# Designing a minibinder for a YqcC family protein

The target is a YqcC family protein from Paraglaciecola.

Target sequence: MPCRYKEVEVLLKKLEKQMTLALLWSDAPPSDVDLNSQAPFACDKIPFEHWLQFIFIPKMTMVVNSRNSLPQNLLLMPMAEQSFLGRSHLSKVLLVIAEIDRWFECFSRESRV

Starting binder sequence: MEELIERLSELLSGYSALWFWDDNGEITEVELAGRVPKEKREEVERLIREIKERWKSEAELIIALFAEDDPGKPEEIYVIRRRR

In silico complex, binder last:
């Protein structure tokens, strides 16, 4: 597995771990209708933590496993901060999201060269 | 087209983005969210109309705009596809 895909895999596992420790990881998936939201981040149908668990992580895992093109121009922290406002127990989840944003910022810059 | 989105990102606060690409280097989906400062609302609306007219990508561009002081639910959602 190329180094960049392994690094993304590590970040996704960190995100799952911190979400689990913060009690955000749910056993009850949203309905298919809610998962098929036409809004960015499914923001009209599901909370951001469910978008992370049931849409973002699975989609990114598929990209890693298939070695498909990684997304660019990824910036999640503002949506995460907005969604987690007032929930201070989620600070370690936010730290991992910041790591993800920094990783993809670096990746996007290197890919332009 | 990336220029139009960059202009939009400069007008919004709390801007988040996620761009997906296929294996041929073509964008397949662009997801954007941000809050609209009250003083920027008219300019954002004009830019959205310009984007709708000039979006030439096969990708779907989806945009959620939130109120500056109420981030709970989006005020507006735009789904933009290539004009034919």

All structures and changes in binding described here are computed, not measured.

## The binder's first strand and its surroundings

Binder Tyr15 grazes target Leu75 and Pro78, while Trp19 touches target Asn73 and pairs backbones with Gln72. Is Tyr15 to Arg with Trp19 to Ile a good or bad idea for binding?

Prediction: A bad idea; modelled binding drops sharply. Arg15 stays peripheral, and Ile19 keeps Asn73 but loses the backbone hydrogen bond. That loss may contribute, though neither replacement is tested alone.

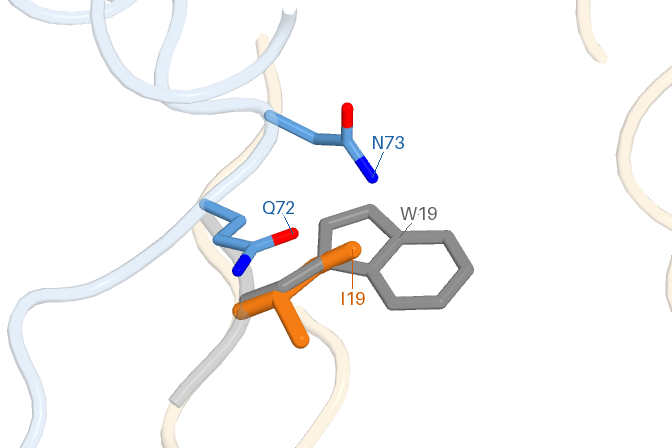
Binder Trp19 to Ile near target Gln72 and Asn73, with the old side chain gray, the new one orange and target residues blue. The close-ups each come from a single predicted structure, whose polar contacts are dashed; only those that persist from model to model count as bonds in the text.

Binder Ser16 rests on target Phe41 and hydrogen-bonds to the backbone of Leu75 and Met79. In which direction does Ser16 to Ala push binding?

Prediction: Steeply downward, with no reliable bound position computed. Alanine lacks only the hydroxyl, suggesting that its hydrogen bonds anchor this arrangement.

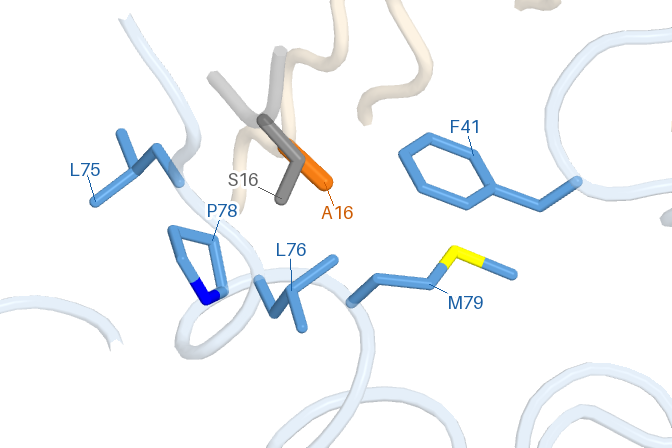
Binder Ser16 to Ala near target Phe41, Leu75 and Met79.

Binder Trp19 meets target Gln72 and Asn73, and Ala33 lies against target Phe41. Does Trp19 to Phe with Ala33 to Leu disrupt association?

Prediction: Yes, predicted association is severely disrupted, and the mutant cannot be placed with confidence. Leucine may crowd Phe41, but the smaller ring at position 19 could also matter.

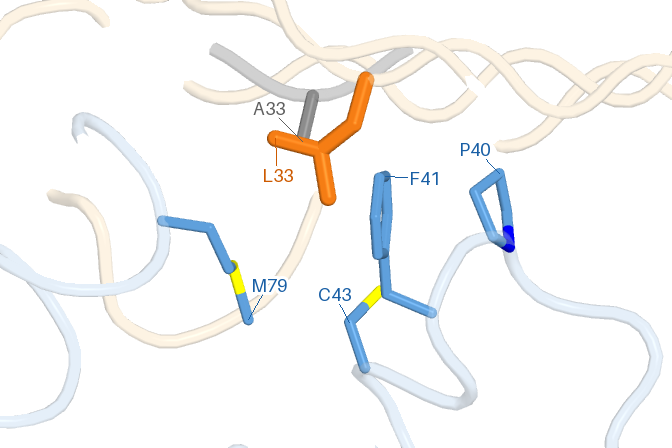
Binder Ala33 to Leu near target Pro40, Phe41 and Met79.

## The binder's sheet and the target loops

Binder Ile62 touches target Ala39 and Pro40. Is the Ile62 to Lys mutant likely to gain or lose affinity?

Prediction: Likely to gain, and it becomes the working design. Lys62 keeps Pro40 and reaches target Gln38 instead of Ala39. A flexible chain with a charged tip may suit this partly polar loop better than a branched hydrocarbon.

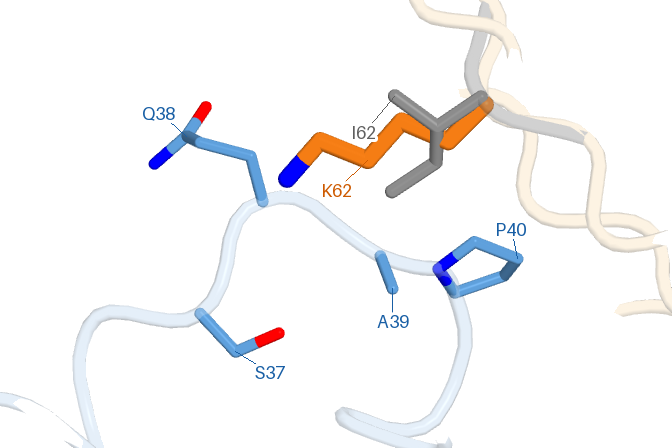
Binder Ile62 to Lys near target Gln38, Ala39 and Pro40.

Binder Ala17 pairs backbones with target Leu75, and Leu18 nestles among target Phe41, Trp51, Pro71 and Leu74. How does Ala17 to Ser with Leu18 to Met stack up against the working design?

Prediction: Roughly level in computed binding, so neither is kept. Ser17 adds a hydrogen bond to target Asn73's backbone, while Met18 trades Phe41 and Pro71 for target Phe56. Methionine seems an adequate substitute in this hydrophobic pocket.

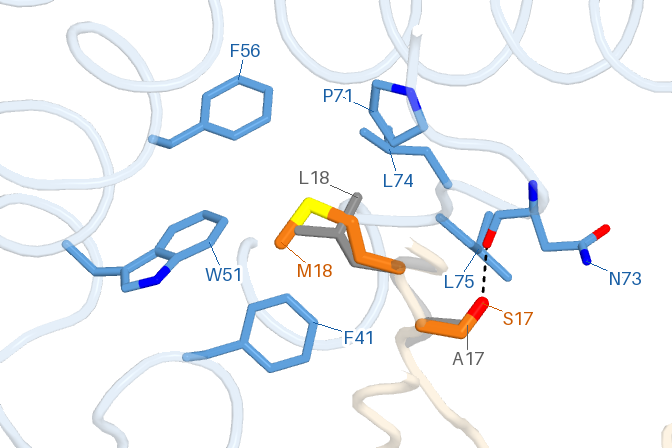
Binder Ala17 to Ser and Leu18 to Met near target Trp51, Phe56, Asn73 and Leu74.

Binder Ser16 contacts target Phe41 and the backbone of Leu75 and Met79. Is Ser16 to Ile a good or bad idea?

Prediction: A bad idea; expected binding plunges, and no dependable pose emerges. Both a smaller and a larger nonpolar residue fail, which points to the missing hydroxyl.

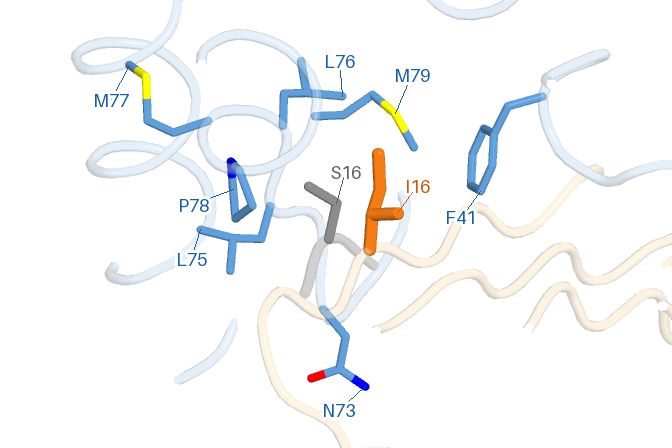
Binder Ser16 to Ile near target Phe41, Leu75 and Met79.

Binder Leu32 skims target Pro40 and Phe41, while Phe66 covers target Cys43, Met79 and Gln82. Which way does Leu32 to Phe with Phe66 to Tyr push binding?

Prediction: Nowhere much; modelled binding stays put. Phe32 remains marginal, and Tyr66 keeps only Gln82. Gains elsewhere, including a bond from binder Ser16 to target Leu76's backbone, may offset the losses.

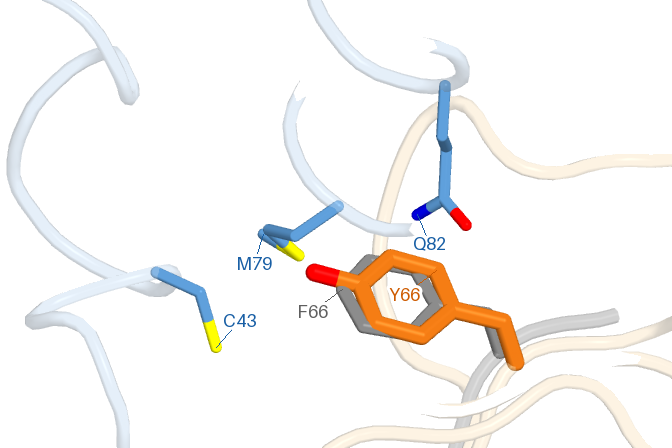
Binder Phe66 to Tyr near target Cys43, Met79 and Gln82.

Binder Asp23 hydrogen-bonds to target Ser69, and Lys62 lies along target Gln38 and Pro40. Does Asp23 to Glu with Lys62 to Arg disrupt association?

Prediction: No, computed association is essentially unaffected. Glu23 only brushes target Asn68 and Ser69, and Arg62 retains just Pro40. Neither Asp23's bonds nor the Gln38 contact appears essential.

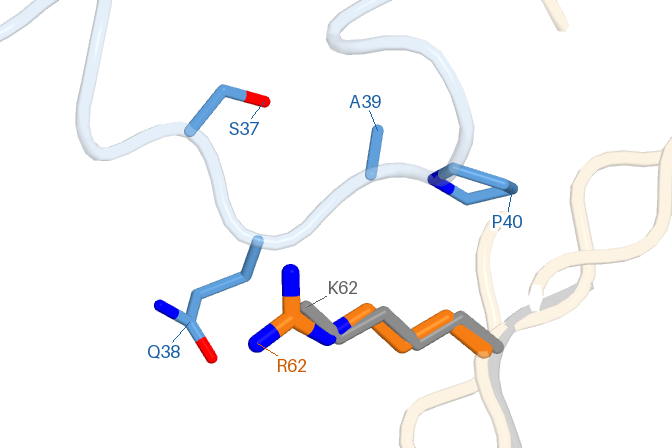
Binder Lys62 to Arg near target Gln38 and Pro40.

Binder Glu31 touches target Pro40 and hydrogen-bonds to Phe41's backbone. Is Glu31 to Gln likely to gain or lose affinity?

Prediction: Likely neither; predicted affinity holds. Gln31 preserves both interactions and also leans on Phe41, so hydrogen bonding probably matters more here than charge.

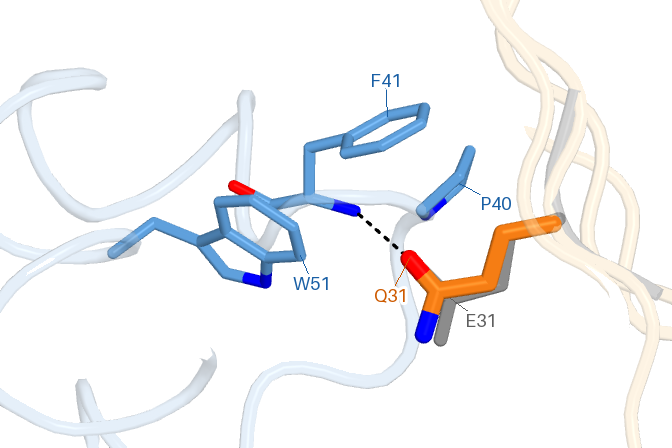
Binder Glu31 to Gln near target Pro40 and Phe41.

Binder Leu18 occupies the pocket of target Phe41, Trp51, Pro71 and Leu74. How does Leu18 to Asn compare with the working design?

Prediction: Behind it in modelled binding. Asn18 loses Pro71, and binder contacts with target Gln72, Ser69 and Asp44 disappear elsewhere. Burying a polar amide probably carries a cost that leucine and methionine avoid.

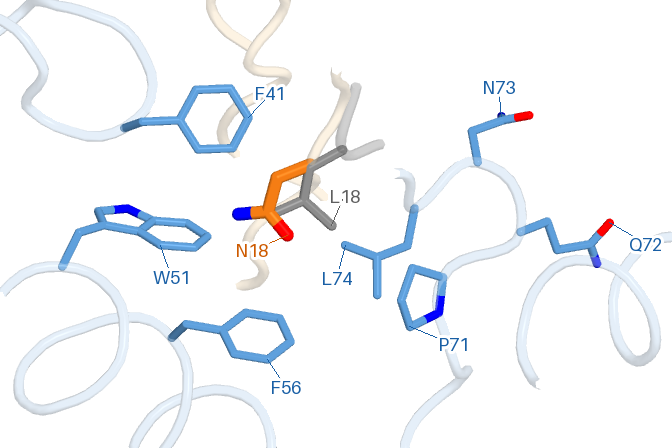
Binder Leu18 to Asn near target Phe41, Trp51, Pro71 and Leu74.

Binder Ala64 faces target Pro40, and Phe66 meets target Cys43, Met79 and Gln82. Is Ala64 to Leu with Phe66 to Met a good or bad idea?

Prediction: A bad idea; computed binding falls a long way. Leu64 reaches Cys43 and Met79, while Met66 keeps only Gln82. Binder Ser16 and Leu18 lose target Phe41, and Trp19 loses its bond to target Gln72. Bulk at position 64 may pry the sheet away, though the two effects cannot be separated.

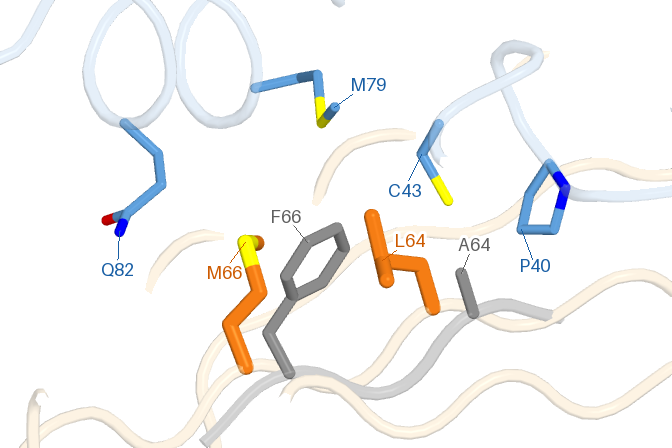
Binder Ala64 to Leu and Phe66 to Met near target Pro40, Cys43, Met79 and Gln82.

Pro74, in a binder loop, sits against target Cys43 and Asp44. In which direction does Pro74 to Arg push binding?

Prediction: Downward in the model, although Arg74 touches Asp44 and hydrogen-bonds to Cys43's backbone. The contacts do not explain the drop; proline's rigidity may help shape the loop.

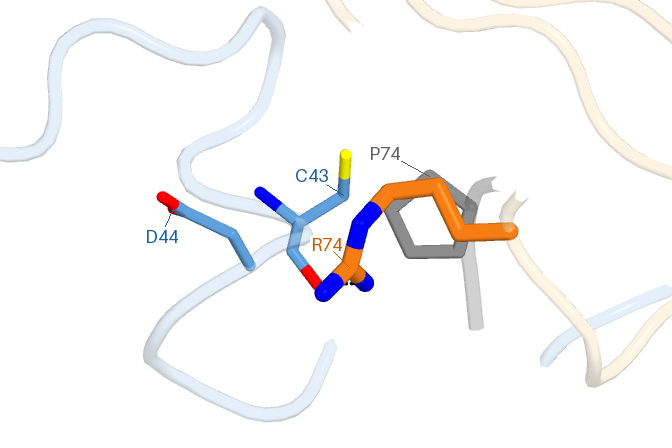
Binder Pro74 to Arg near target Cys43 and Asp44.

## Along the target segment from Asn68 to Glu81

Binder Trp19 touches target Asn73 and pairs backbones with Gln72, while Asp22's backbone bonds to target Ser69. Does Trp19 to Ile with Asp22 to Val disrupt association?

Prediction: No, predicted association is promoted, and both replacements join Lys62 in the working design. Ile19 enters the pocket of target Phe41, Trp51, Leu74 and Leu76, and Val22 meets target Ser69, Pro71 and Gln72.

The strand's pairing slips by one residue: binder Leu18 now bonds to target Leu75, and binder Phe20 to target Gln72. Binder Ser16 gives up its anchoring bonds, while Tyr15 engages target Pro78 and Glu81. Better hydrophobic burial may explain the gain. Ile19 fares poorly in the earlier mutant with Arg15, so its value seems to depend on the surrounding sequence.

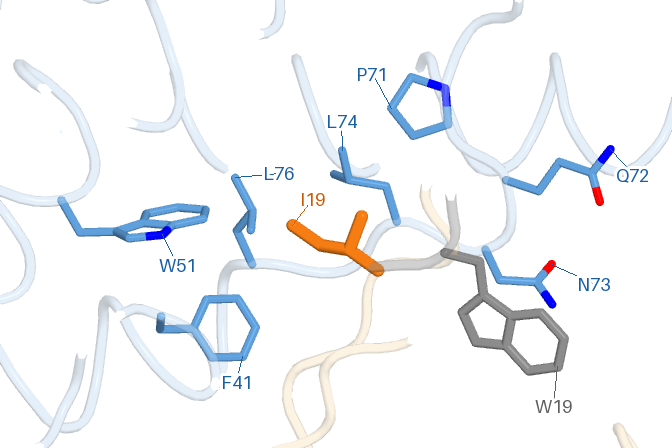
Binder Trp19 to Ile near target Phe41, Trp51, Leu74 and Leu76.

Binder Ala17 now touches target Phe41 and Met79, and Leu18 pairs with target Leu75. Is Ala17 to Ser with Leu18 to Met likely to gain or lose affinity in this setting?

Prediction: Likely neither; affinity is expected to hold. Ser17 bonds to the backbone of target Leu75, Leu76 and Met79, while Met18 keeps the pairing and touches target Asn73. The new bonds may only repay the cost of taking a hydroxyl out of water.

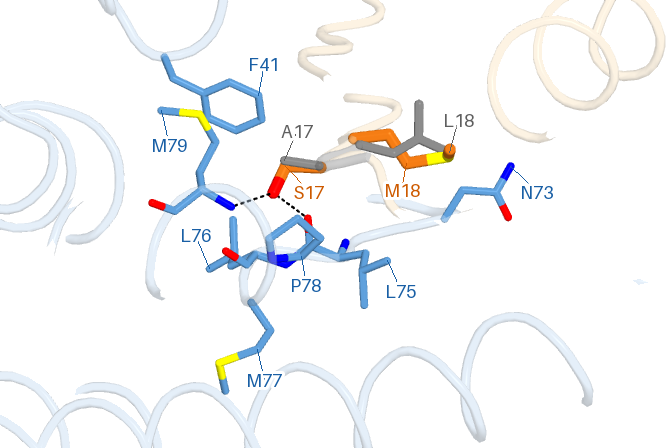
Binder Ala17 to Ser and Leu18 to Met near target Asn73, Leu75, Leu76 and Met79.

Ile27, on the binder's second strand, scarcely reaches target Gln72. How does Ile27 to Val stack up against the working design?

Prediction: Roughly level in modelled binding. The shorter valine makes no lasting target contact, and there is probably little to lose here.

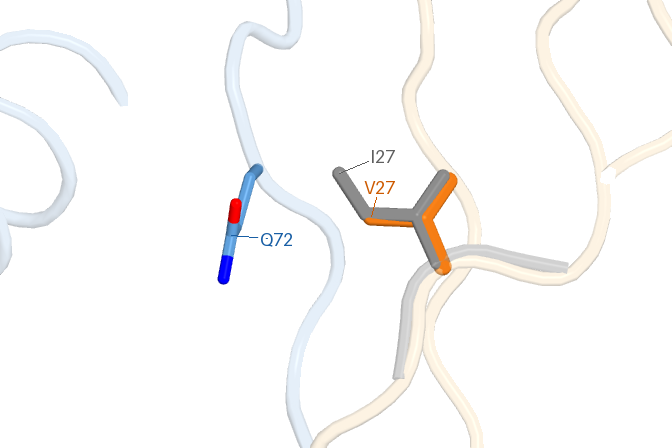
Binder Ile27 to Val near target Gln72.

Binder Tyr15 rests on target Pro78 and hydrogen-bonds to Glu81, while Ala17 meets target Phe41 and Met79. Is Tyr15 to Arg with Ala17 to Ser a good or bad idea?

Prediction: Neither, really; computed binding holds steady. Arg15 loses Glu81 and merely grazes Pro78, while Ser17 again bonds to the target backbone. The effects may cancel, or both may be small.

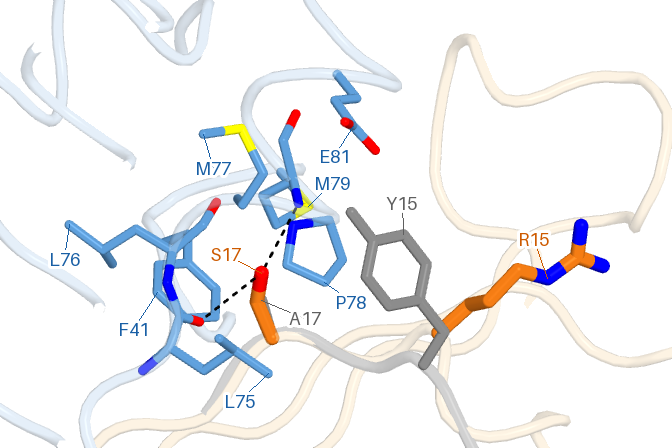
Binder Tyr15 to Arg and Ala17 to Ser near target Pro78, Met79 and Glu81.

Glu2, in the binder's first helix, forms a salt bridge with target Arg112, and Leu18 pairs with target Leu75. Which way does Glu2 to Asn with Leu18 to Val push binding?

Prediction: Nowhere; predicted binding stays about the same. Asn2 loses the bridge and only skims target Asn73, while Val18 keeps the backbone bond. The bridge appears dispensable.

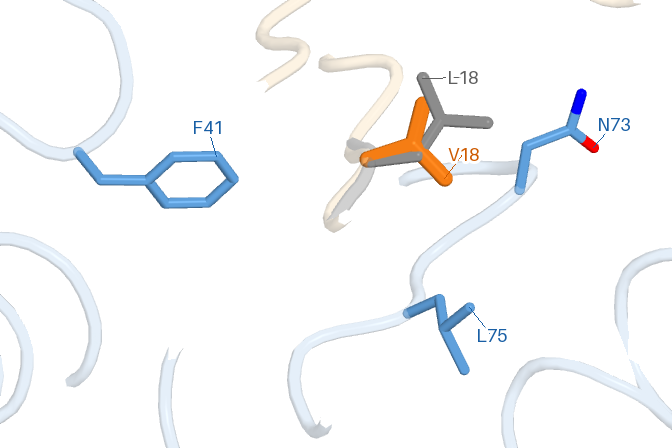
Binder Leu18 to Val near target Phe41, Asn73 and Leu75.

The working design retains Glu2's bridge to target Arg112 and Leu18's pairing with target Leu75. Does Glu2 to Phe with Leu18 to Ser disrupt association?

Prediction: No, modelled association hardly changes. Phe2 finds no stable partner, while Ser18 keeps the pairing and bonds to target Asn73's backbone. Now outside the pocket, position 18 seems to work mainly through its backbone, which would explain why it accepts a polar residue.

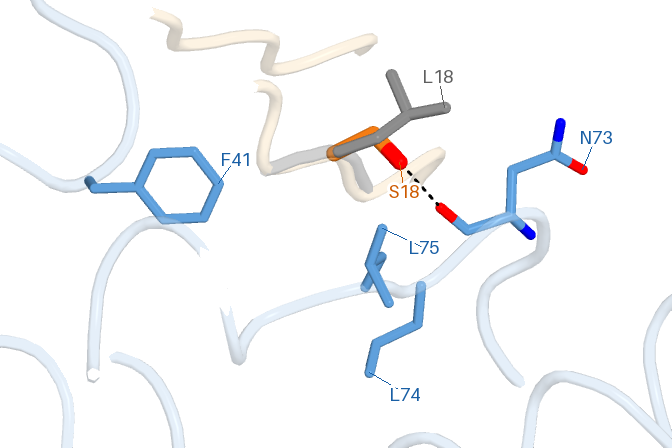
Binder Leu18 to Ser near target Asn73, Leu74 and Leu75.

Binder Trp21 lies against target Phe56, Lys59, Met60 and Pro71. How does Trp21 to Leu compare with the working design?

Prediction: Far behind it in expected binding. Leu21 touches only target Gln72, and the binder shifts: Ser16 regains its original contacts, while Tyr15 loses target Pro78 and Glu81, and Ala17 loses target Phe41. The broad indole ring probably holds the strand in its newer alignment.

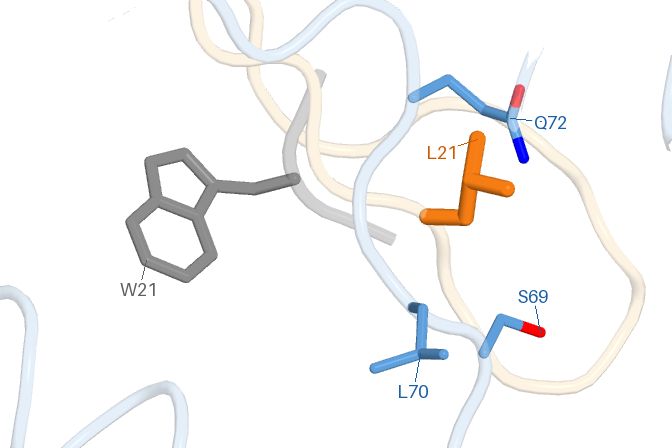
Binder Trp21 to Leu near target Ser69, Leu70 and Gln72, with the old binder laid onto the new pose.

## The whole interface

The best design carries Trp19 to Ile, Asp22 to Val and Ile62 to Lys. It is predicted to bind far better than the start, with a confidently modelled interface.

Final sequence: MEELIERLSELLSGYSALIFWVDNGEITEVELAGRVPKEKREEVERLIREIKERWKSEAELKIALFAEDDPGKPEEIYVIRRRR

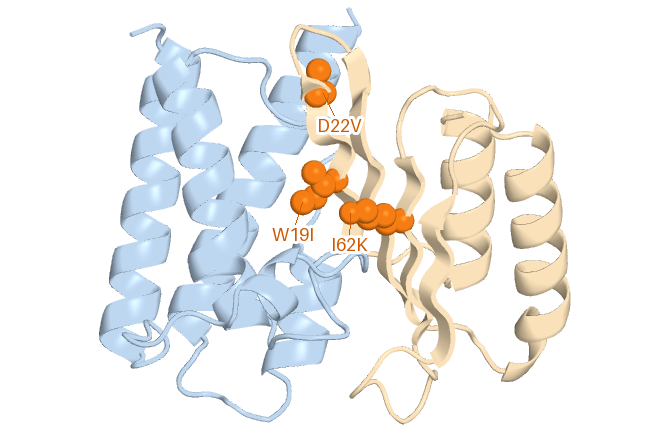
The final complex, with the target pale blue, the binder pale orange and side chains that differ from the start as orange spheres.

The predictions favor a binder strand that pairs backbones with target Gln72 and Leu75 and puts a hydrophobic side chain, here Ile19, among target Phe41, Trp51 and Leu74. They also favor a large aromatic at binder position 21, against target Phe56, Lys59, Met60 and Pro71, with Val22 alongside.

Around target Gln38 to Asp44, the favored binder has a long, positively charged residue at 62, a hydrogen-bonding one at 31 and proline at 74. Small residues at 33 and 64 and an aromatic at 66 look safest, though that evidence comes from paired replacements. Binder positions 2, 18 and 27 are tolerant in the final alignment.

The predictions argue against putting a polar group in the hydrophobic pocket, shrinking binder Trp21 to leucine, or removing binder Ser16's hydroxyl while it anchors the strand. What each position needs depends on how the strand lines up with the target.